Nanobody mutations and predicted binding to PhnG

The target was PhnG, a phosphonate C-P lyase system protein from Salibacterium aidingense.

Target sequence: MKKARLSRILVHASLDFIEDFSNQIEENYQISLETKPQKSLVLMKTKDSVSGLNFYNGEILVTECKVTIHHFHGFGIVMGEQPDRSFYMAVIDAAFNAELPEISSWKDRLIQEEARIEKEKLSETKNAEASRVQFDTMEGFDER

Starting nanobody, numbered sequentially along its chain: EVQLVESGGGLVQAGGSLRLSCVASGIRFSKGRGAWYRQPPGNERDWVATIQIFGDKYADSVKGRFTVSRDNAKNTLYLQMNSLEPEDTATYYCWDKSRKIWGQGTLVTVSS

Backbone model:
């Protein structure tokens, strides 16, 4: 599973869903907490198509976390103040990078959750068109 | 079989202290997360405290007065309750989120 696809699932999934994966790894492996979940500001920049220069158009609050499992790093970055999600995402990312055997059992659950998220997004898009309020959920930093 | 057994409840005067214990069998607290909840008489079960790898968390109503901890050798989760108030009167429950199980509860009564 590609990392961008995984990150999209983990950002939109229910907290209980990703917690179950994190718990399984926490119970069976030693996790080194490199950066505890902490708040940061990420600058949004836009390239001016006329000048080619970058300019700032705002700041986004994120929560970031970094862990290590068997010398493999895992990172969790999510918009808003979400320390638990940031930690769970970091643990799951490290587990994938380390190719831990547990991840083979997660595939079907991840695909099912992805399908649920896509159905929810379609329903919300139809409703948002009536209200003229659209906010895309951030999937990692690079989707903007 | 997984079981959680709370103990240490009782009657205490306002301003007093109690330490609750939760002994686990069939699971290990050192690898999972533990939590304390309480149910005041006639009310819903409220979250009190959680112990986890990146820091302990407390409900605002108990912050600074209660401390959660564990003893891995005894496979026991603790709740140290200081400066008890009558509003702390409740049945206190241990919760293991990984297995989604509750203990039986231990009653704490704080008299004024």
């Amino acid at each position: 599973m590609k990392k961008a696809r995984l990150s999209r699932i983990l950002v939109h999934a229910s907290l209980d869903f990703i917690e179950d994966f994190s718990n399984q790894i926490e119970e069976n492996y030693q996790i080194s907490l490199e950066t505890k979940p902490q708040k940061s500001l990420v600058l949004m920049k836009t390239k001016d198509s006329v000048s080619g220069l970058n300019f700032y158009n705002g700041e986004i609050l994120v929560t970031e976390c970094k862990v290590t499992i068997h010398h493999f790093h895992g990172f969790g970055i999510v918009m808003g103040e979400q320390p638990d999600r940031s930690f769970y995402m970091a643990v799951i990312d490290a587990a994938f990078n380390a190719e831990l055997p547990e991840i083979s059992s997660w595939k079907d659950r991840l695909i099912q959750e992805e399908a649920r998220i896509e159905k929810e997004k379609l329903s919300e898009t139809k409703n948002a068109e009536a209200s003229r309020v659209q906010f895309d959920t951030m999937e990692g930093f690079d989707e903007r | 079989e997984v079981q959680l057994v709370e103990s240490g409840g009782g009657l205490v005067q306002a301003g007093g202290s109690l330490r609750l214990s939760c002994v686990a069998s069939g699971i290990r607290f050192s690898k999972g997360r533990g939590a304390w909840y309480r149910q005041p008489p006639g009310n819903e079960r409220d979250w009190v405290a959680t112990i986890q790898i990146f820091g302990d968390k407390y409900a605002d109503s108990v912050k600074g007065r209660f401390t959660v901890s564990r003893d891995n050798a005894k496979n026991t989760l603790y709740l140290q309750m200081n400066s008890l108030e009558p509003e702390d009167t409740a049945t206190y429950y241990c919760w293991d989120k990984s297995r989604k199980i509750w203990g039986q509860g231990t009653l704490v009564t704080v008299s004024s």

Nothing here was measured: all structures and binding effects were predicted by computation.

Step 1 put arginine in place of the binder's Gln52 and threonine in place of Gly55, and I'd call the pair a predicted winner for binding. Both sat in CDR2. Gln52 had only grazed the target's Asp84, whereas arginine lay against Leu15 and Asp84 and formed salt bridges with Asp16 and Glu19, a sensible match for an acidic surface. Thr55 added packing against the target's Pro83 and hydrogen bonds to Asp84. The pose shifted and the binder's Lys57 and Lys97 lost salt bridges, but this design became the current lead.

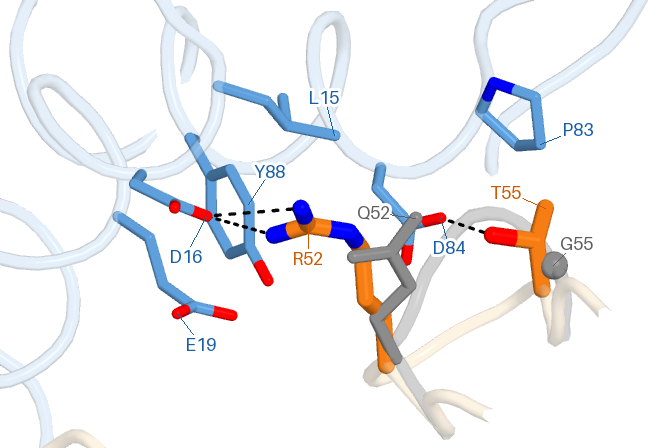
Arg52 and Thr55 near target Leu15, Asp16, Glu19 and Asp84, with the old binder laid onto the new pose, old side chains gray, new ones orange and target residues blue. Each close-up shows one of several predicted models, with close polar atoms joined by dashes; the text follows the consensus of the predictions, so the two can differ.

In step 2, with tyrosine in place of Arg33 and glycine in place of Phe54, the complex was predicted to be far looser than with the current lead. Arg33, in CDR1, had paired with the target's Asp16 and Glu19, while Phe54 had rested against Pro37, Pro83, Asp84 and Phe87. No reliable pose emerged, so blaming the missing charge and ring is only an inference.

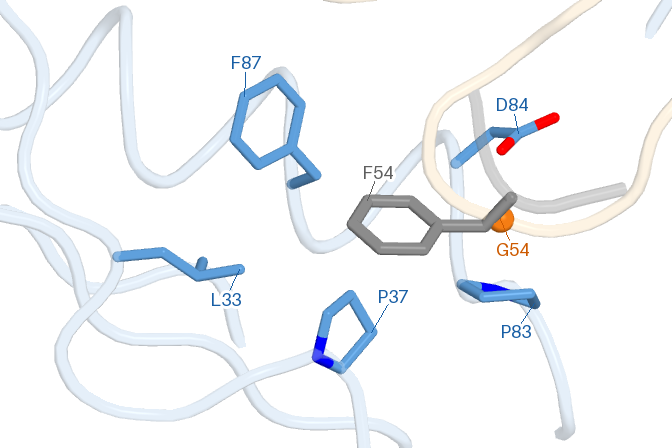
Glycine in place of Phe54, near target Pro37, Pro83 and Phe87.

Step 3 put proline in place of Ile53 and tyrosine in place of Ser98, and predicted binding moved upward. Proline gave up a backbone hydrogen bond to the target's Asp84 but touched Tyr88 as well as Phe87. In CDR3, tyrosine traded serine's hydrogen bond to target Asn23 for packing against Asn23 and Gln24. The binder's Phe54 also reached target Leu33. Broader packing apparently outweighed the lost bonds, and both mutations were kept.

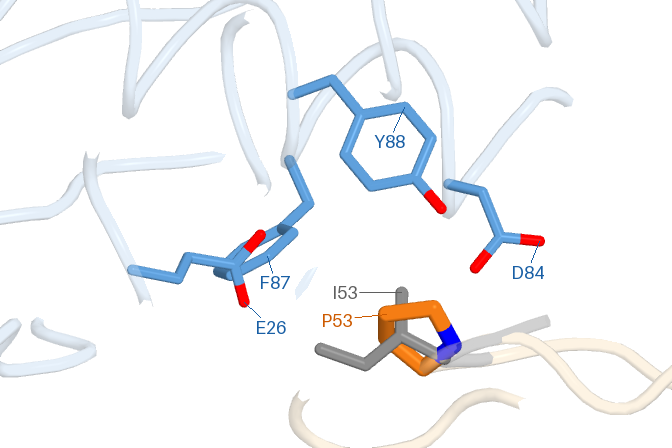
Proline in place of Ile53, near target Asp84, Phe87 and Tyr88.

What lysine in place of Phe29 and valine in place of Phe54 produced in step 4 was essentially unaltered predicted binding. Position 29 lost only a faint contact with the target's Glu27. Valine, smaller but still hydrophobic, retained most of phenylalanine's target partners, though not Leu33 or the backbone bond to Asp84. The binder's Arg52 lost packing and moved a salt bridge from target Asp16 to Asp84. Neither mutation was kept.

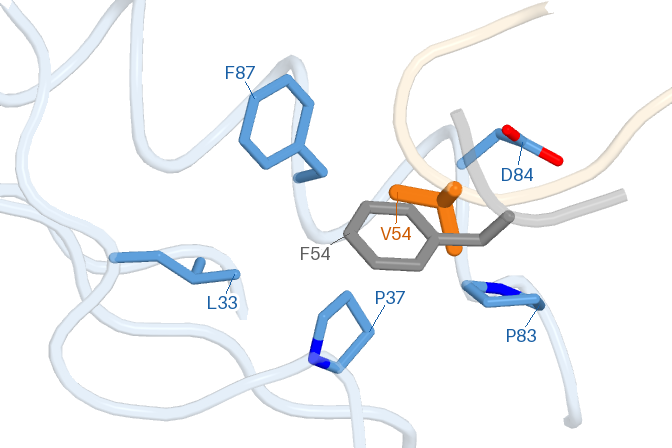
Valine in place of Phe54, near target Leu33, Pro37 and Phe87.

In step 5, with lysine in place of Arg52 and tyrosine in place of Pro53, the complex was predicted to form far less readily. Lysine held the target's Glu19 but lost Asp16, Leu15 and Asp84, suggesting that charge alone could not replace arginine's broad guanidinium group. Tyrosine gained hydrogen bonds to target Glu26 and Asp84 but left Tyr88, so either mutation could have contributed.

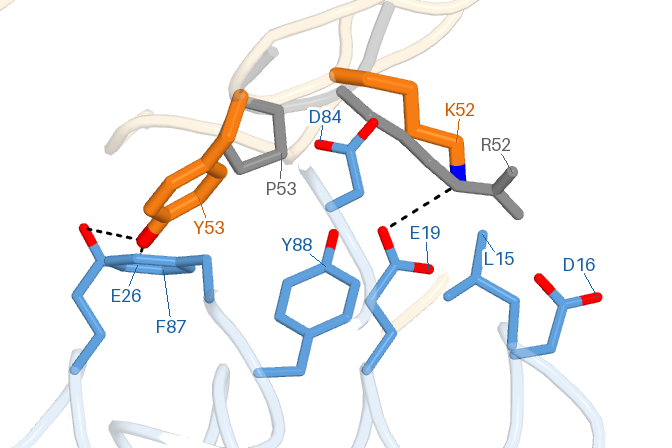
Lys52 and Tyr53 replacing arginine and proline, near target Asp16, Glu19, Glu26 and Phe87.

Step 6 put glutamate in place of Ser30 and leucine in place of Tyr98, which I'd call a predicted loser for binding. Leucine stayed against the target's Asn23 and exchanged Gln24 for Glu27. Serine had brushed that same Glu27, while glutamate found no lasting partner. A negative charge near this acidic stretch may have hurt, as may the loss of the aromatic ring.

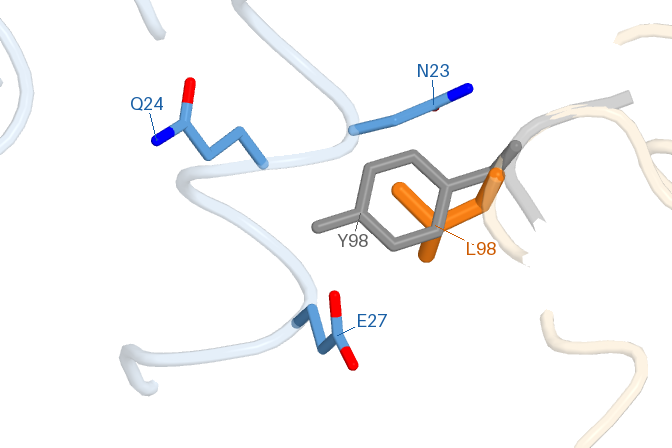
Leucine in place of Tyr98, near target Asn23, Gln24 and Glu27.

In step 7, the binder bearing serine in place of Arg52 and tyrosine in place of Phe54 gave a much looser modelled complex than the current lead. Short, uncharged serine kept none of arginine's salt bridges or packing. Tyrosine hydrogen-bonded to the target's Asp84 but lost Leu33 and Pro83, and the neighbouring binder residue Thr55 lost part of its hold on Asp84.

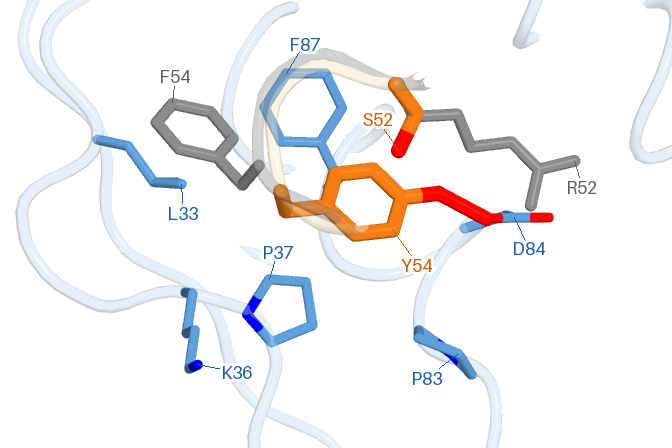
Tyr54 and Ser52, with the old binder laid onto the new pose and target Pro37, Asp84 and Phe87 drawn.

Step 8 put isoleucine in place of Phe29 and asparagine in place of Lys97, and predicted binding moved in neither direction. Position 29 again had little contact to lose. More surprisingly, asparagine gave up lysine's salt bridges to the target's Asp16 and Glu19 without evident cost, perhaps because the binder's Arg52 already engaged both acids. The current lead stayed as it was.

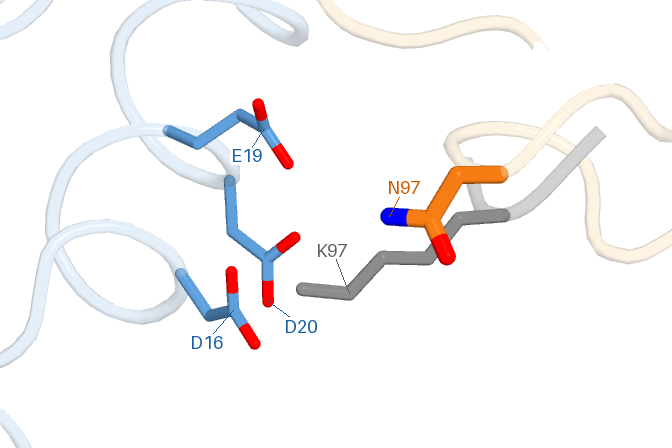
Asparagine in place of Lys97, near target Asp16, Glu19 and Asp20.

What tyrosine in place of Arg28 and asparagine in place of Arg99 produced in step 9 was far weaker predicted binding. Arg99, in CDR3, had formed a salt bridge with the target's Glu27, which Arg28, in CDR1, had only skimmed. Neither replacement made a stable contact. Removing two positive charges beside an acidic helix plausibly explained the loss.

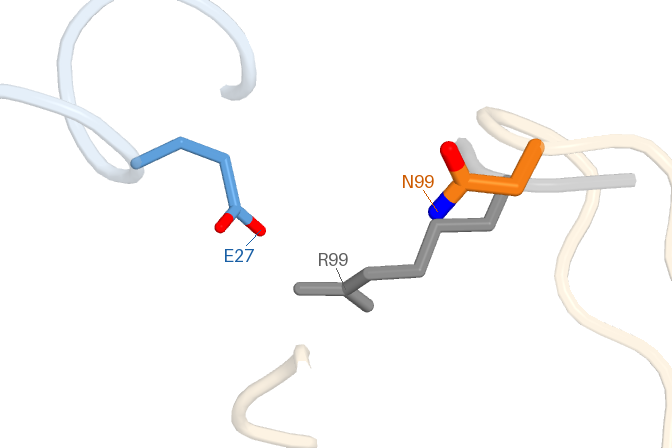
Asparagine in place of Arg99, with target Glu27.

In step 10, with serine in place of Arg28 and valine in place of Phe54, the complex was expected to form much less readily. No dependable pose was found. Valine had been tolerated in step 4 alongside a different mutation, which cast suspicion on the loss of Arg28, although its faint contact with the target's Glu27 did not explain so large an effect.

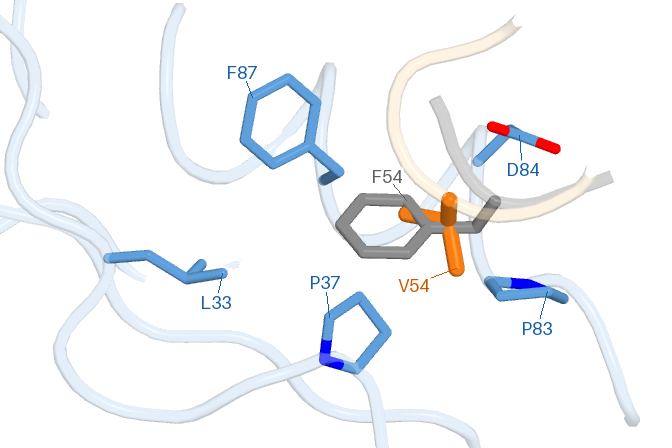
Valine in place of Phe54, near target Pro37, Pro83, Asp84 and Phe87.

Step 11 put phenylalanine in place of Lys31 and threonine in place of Arg33, and I'd call this a winner for predicted binding. Lys31 had scarcely met the target, but the new CDR1 ring lay against its Glu26, Ile31, Leu33 and Phe87, a largely hydrophobic patch, and the backbone bonded to Glu26. Threonine reduced arginine's network with target Glu19, Asn23, Glu26 and Tyr88 to a hydrogen bond with Glu19. The new packing probably outweighed that loss, and both mutations joined the current lead.

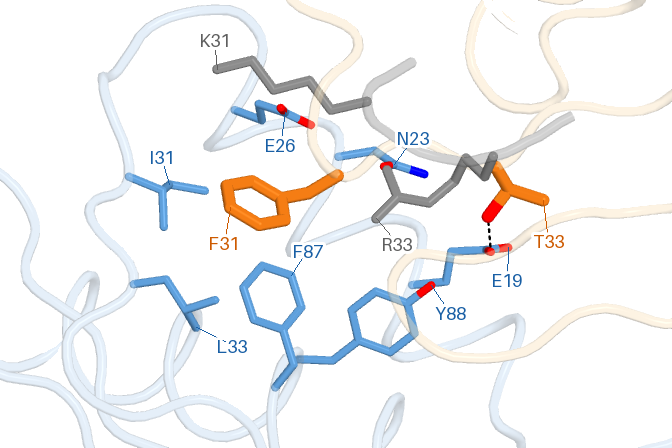
Phe31 and Thr33 replacing lysine and arginine, near target Glu19, Glu26, Ile31, Leu33 and Phe87.

In step 12, with glutamine in place of Arg28 and proline in place of Thr55, the computed complex was far looser than with the current lead. Glutamine lost arginine's light contacts along the target from Glu26 to Gln30. Proline, which has neither a hydroxyl nor a backbone NH, lost threonine's hydrogen bond and packing with target Asp84. The binder also adopted a different pose.

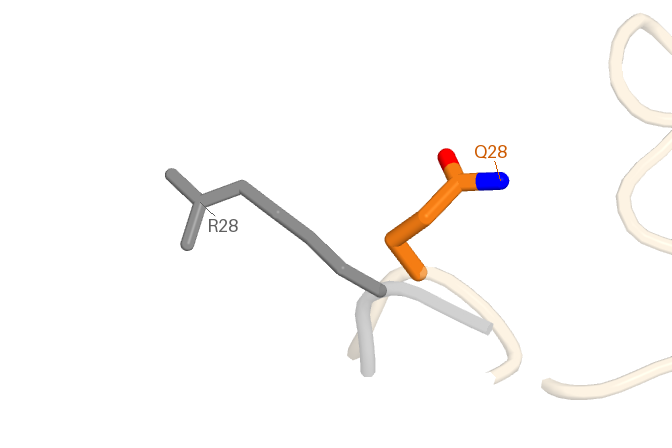
Glutamine in place of Arg28, with the old binder laid onto the new pose and no target residue close enough to draw.

Step 13 put leucine in place of Gly32 and valine in place of Arg52, and predicted binding moved sharply downward. Leucine gained packing against the target's Asn23, but valine kept only Asp84, losing Leu15 and the salt bridges to Asp16 and Glu19. As in steps 5 and 7, a large drop accompanied the removal of Arg52.

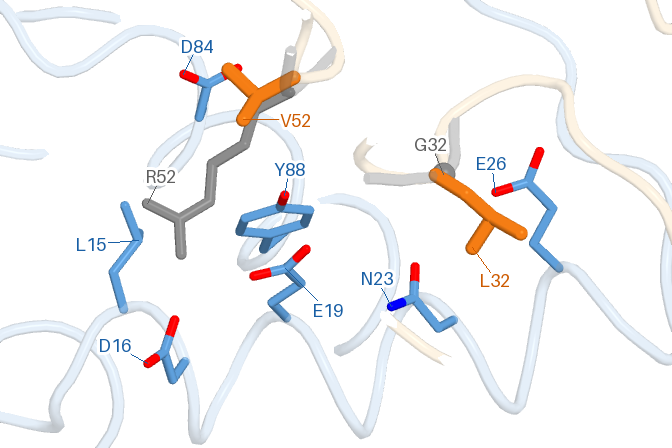
Val52 and Leu32 replacing arginine and glycine, near target Asp16, Glu19, Asn23 and Asp84.

What glutamine in place of both Pro53 and Thr55 produced in step 14 was much weaker computed binding. Each glutamine made a backbone hydrogen bond to the target's Asp84, but proline's packing against Phe87 and Tyr88 disappeared, as did threonine's side-chain hold on Asp84. Long, flexible polar residues seemed a poor substitute for these compact ones.

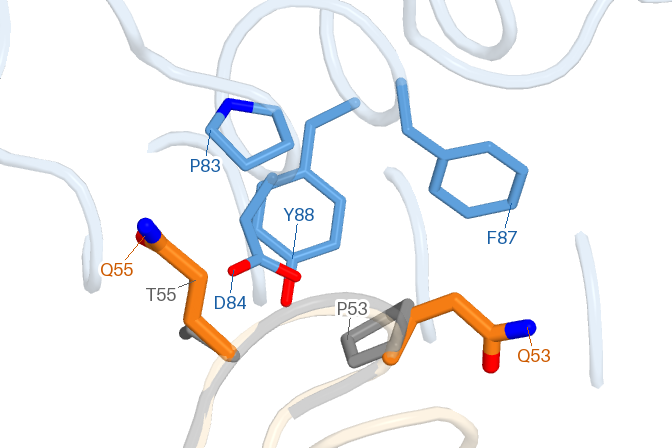
Glutamines in place of Pro53 and Thr55, near target Pro83, Asp84, Phe87 and Tyr88.

In step 15, with leucine in place of Phe54 and asparagine in place of Tyr98, the complex was predicted to form far less readily. Phe54 had covered the target's patch around Pro37 and Phe87, while Tyr98 had lain against Asn23 and Gln24 and hydrogen-bonded to Glu27. Losing both rings may have removed too much packing, but there was no trustworthy pose to confirm it.

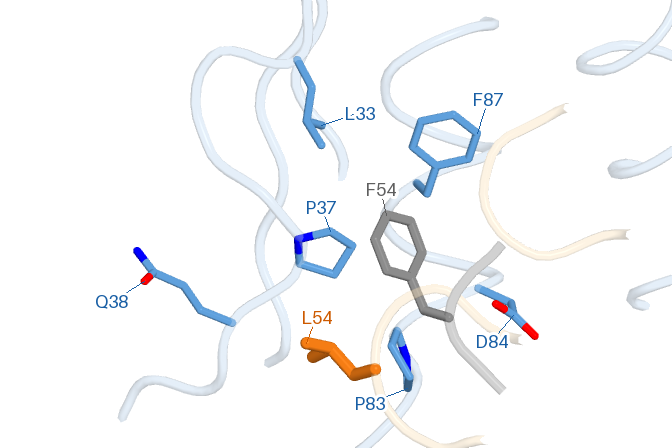
Leucine in place of Phe54, near target Leu33, Pro37, Pro83 and Phe87.

Step 16 put asparagine in place of Arg28 and lysine in place of Phe31, a pair I'd call a predicted loser. Asparagine made no lasting contact. Lysine still lay against the target's Glu26 but left Ile31, Leu33 and Phe87, consistent with this patch preferring a hydrophobic ring to a charge.

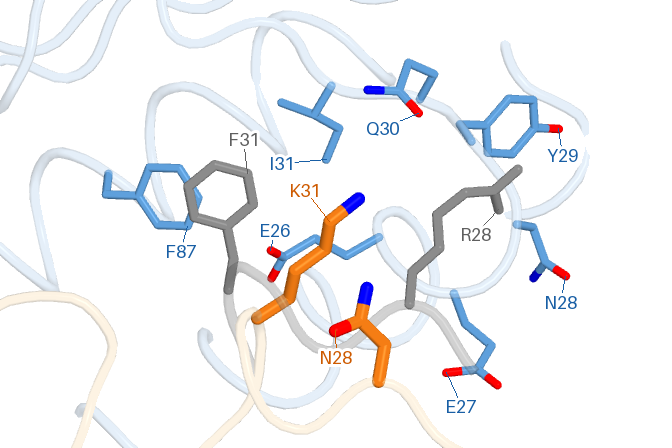
Lys31 and Asn28 replacing phenylalanine and arginine, near target Glu26, Ile31 and Phe87.

In step 17, the binder bearing serine in place of Phe31 and methionine in place of Lys97 gave a far looser predicted complex than the current lead. Serine offered only a hydrogen bond to the target's Glu26, and methionine could not form salt bridges with Asp16 and Glu19. Since those bridges had seemed dispensable in step 8, the missing ring was the likelier cause.

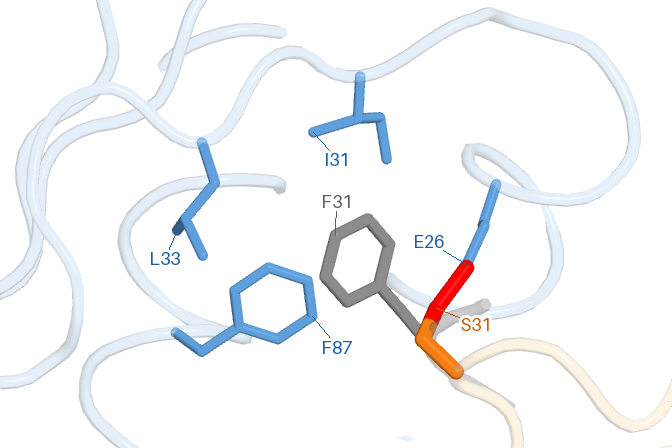
Serine in place of Phe31, near target Glu26, Ile31, Leu33 and Phe87.

Step 18 put glutamine in place of Ser30 and arginine in place of Gly32, and predicted binding moved upward. Where glycine had hardly touched the target, arginine formed salt bridges with Glu26 and Glu27. The binder's Arg28 also gained a bridge to Glu26, and its Tyr98 settled against Glu27. Binder positions 30 and 31 lost backbone bonds to Glu26, but the added charge pairing apparently more than compensated. Both mutations were kept.

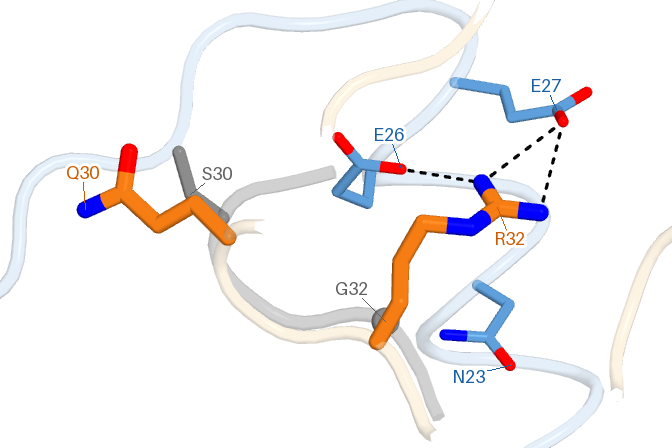
Arg32 and Gln30 replacing glycine and serine, near target Asn23, Glu26 and Glu27.

The best design combined the mutations of steps 1, 3, 11 and 18. It had a confidently modelled interface and was predicted to bind far better than the start.

Final sequence: EVQLVESGGGLVQAGGSLRLSCVASGIRFQFRTGAWYRQPPGNERDWVATIRPFTDKYADSVKGRFTVSRDNAKNTLYLQMNSLEPEDTATYYCWDKYRKIWGQGTLVTVSS

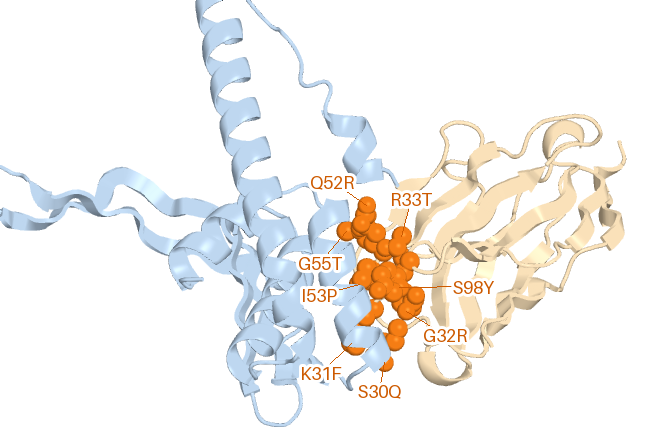
The whole final complex, with the target pale blue, the binder pale orange and side chains that differ from the start as orange spheres.

Overall, the predictions favored positive charge facing the target's acidic helix: binder Arg52 at Asp16 and Glu19, and Arg28, Arg32 and Arg99 around Glu26 and Glu27. They also favored hydrophobic cover, from binder Phe31, Pro53 and Phe54, over the target's Ile31, Leu33, Pro37, Pro83, Phe87 and Tyr88. A small hydrogen-bonding residue, Thr55, suited target Asp84, and aromatic Tyr98 suited the helix surface at Asn23 and Gln24.

Because mutations came in pairs, these individual roles remained inferences. Binder positions 29 and 97 tolerated some change, and valine at 54 was tolerated in one pairing but not another. The predictions argued against replacing Arg52, even with lysine, removing Arg28 despite its initially faint contacts, adding negative charge near the acidic helix, or trading the rings at 31, 53 and 98 for polar, nonaromatic side chains.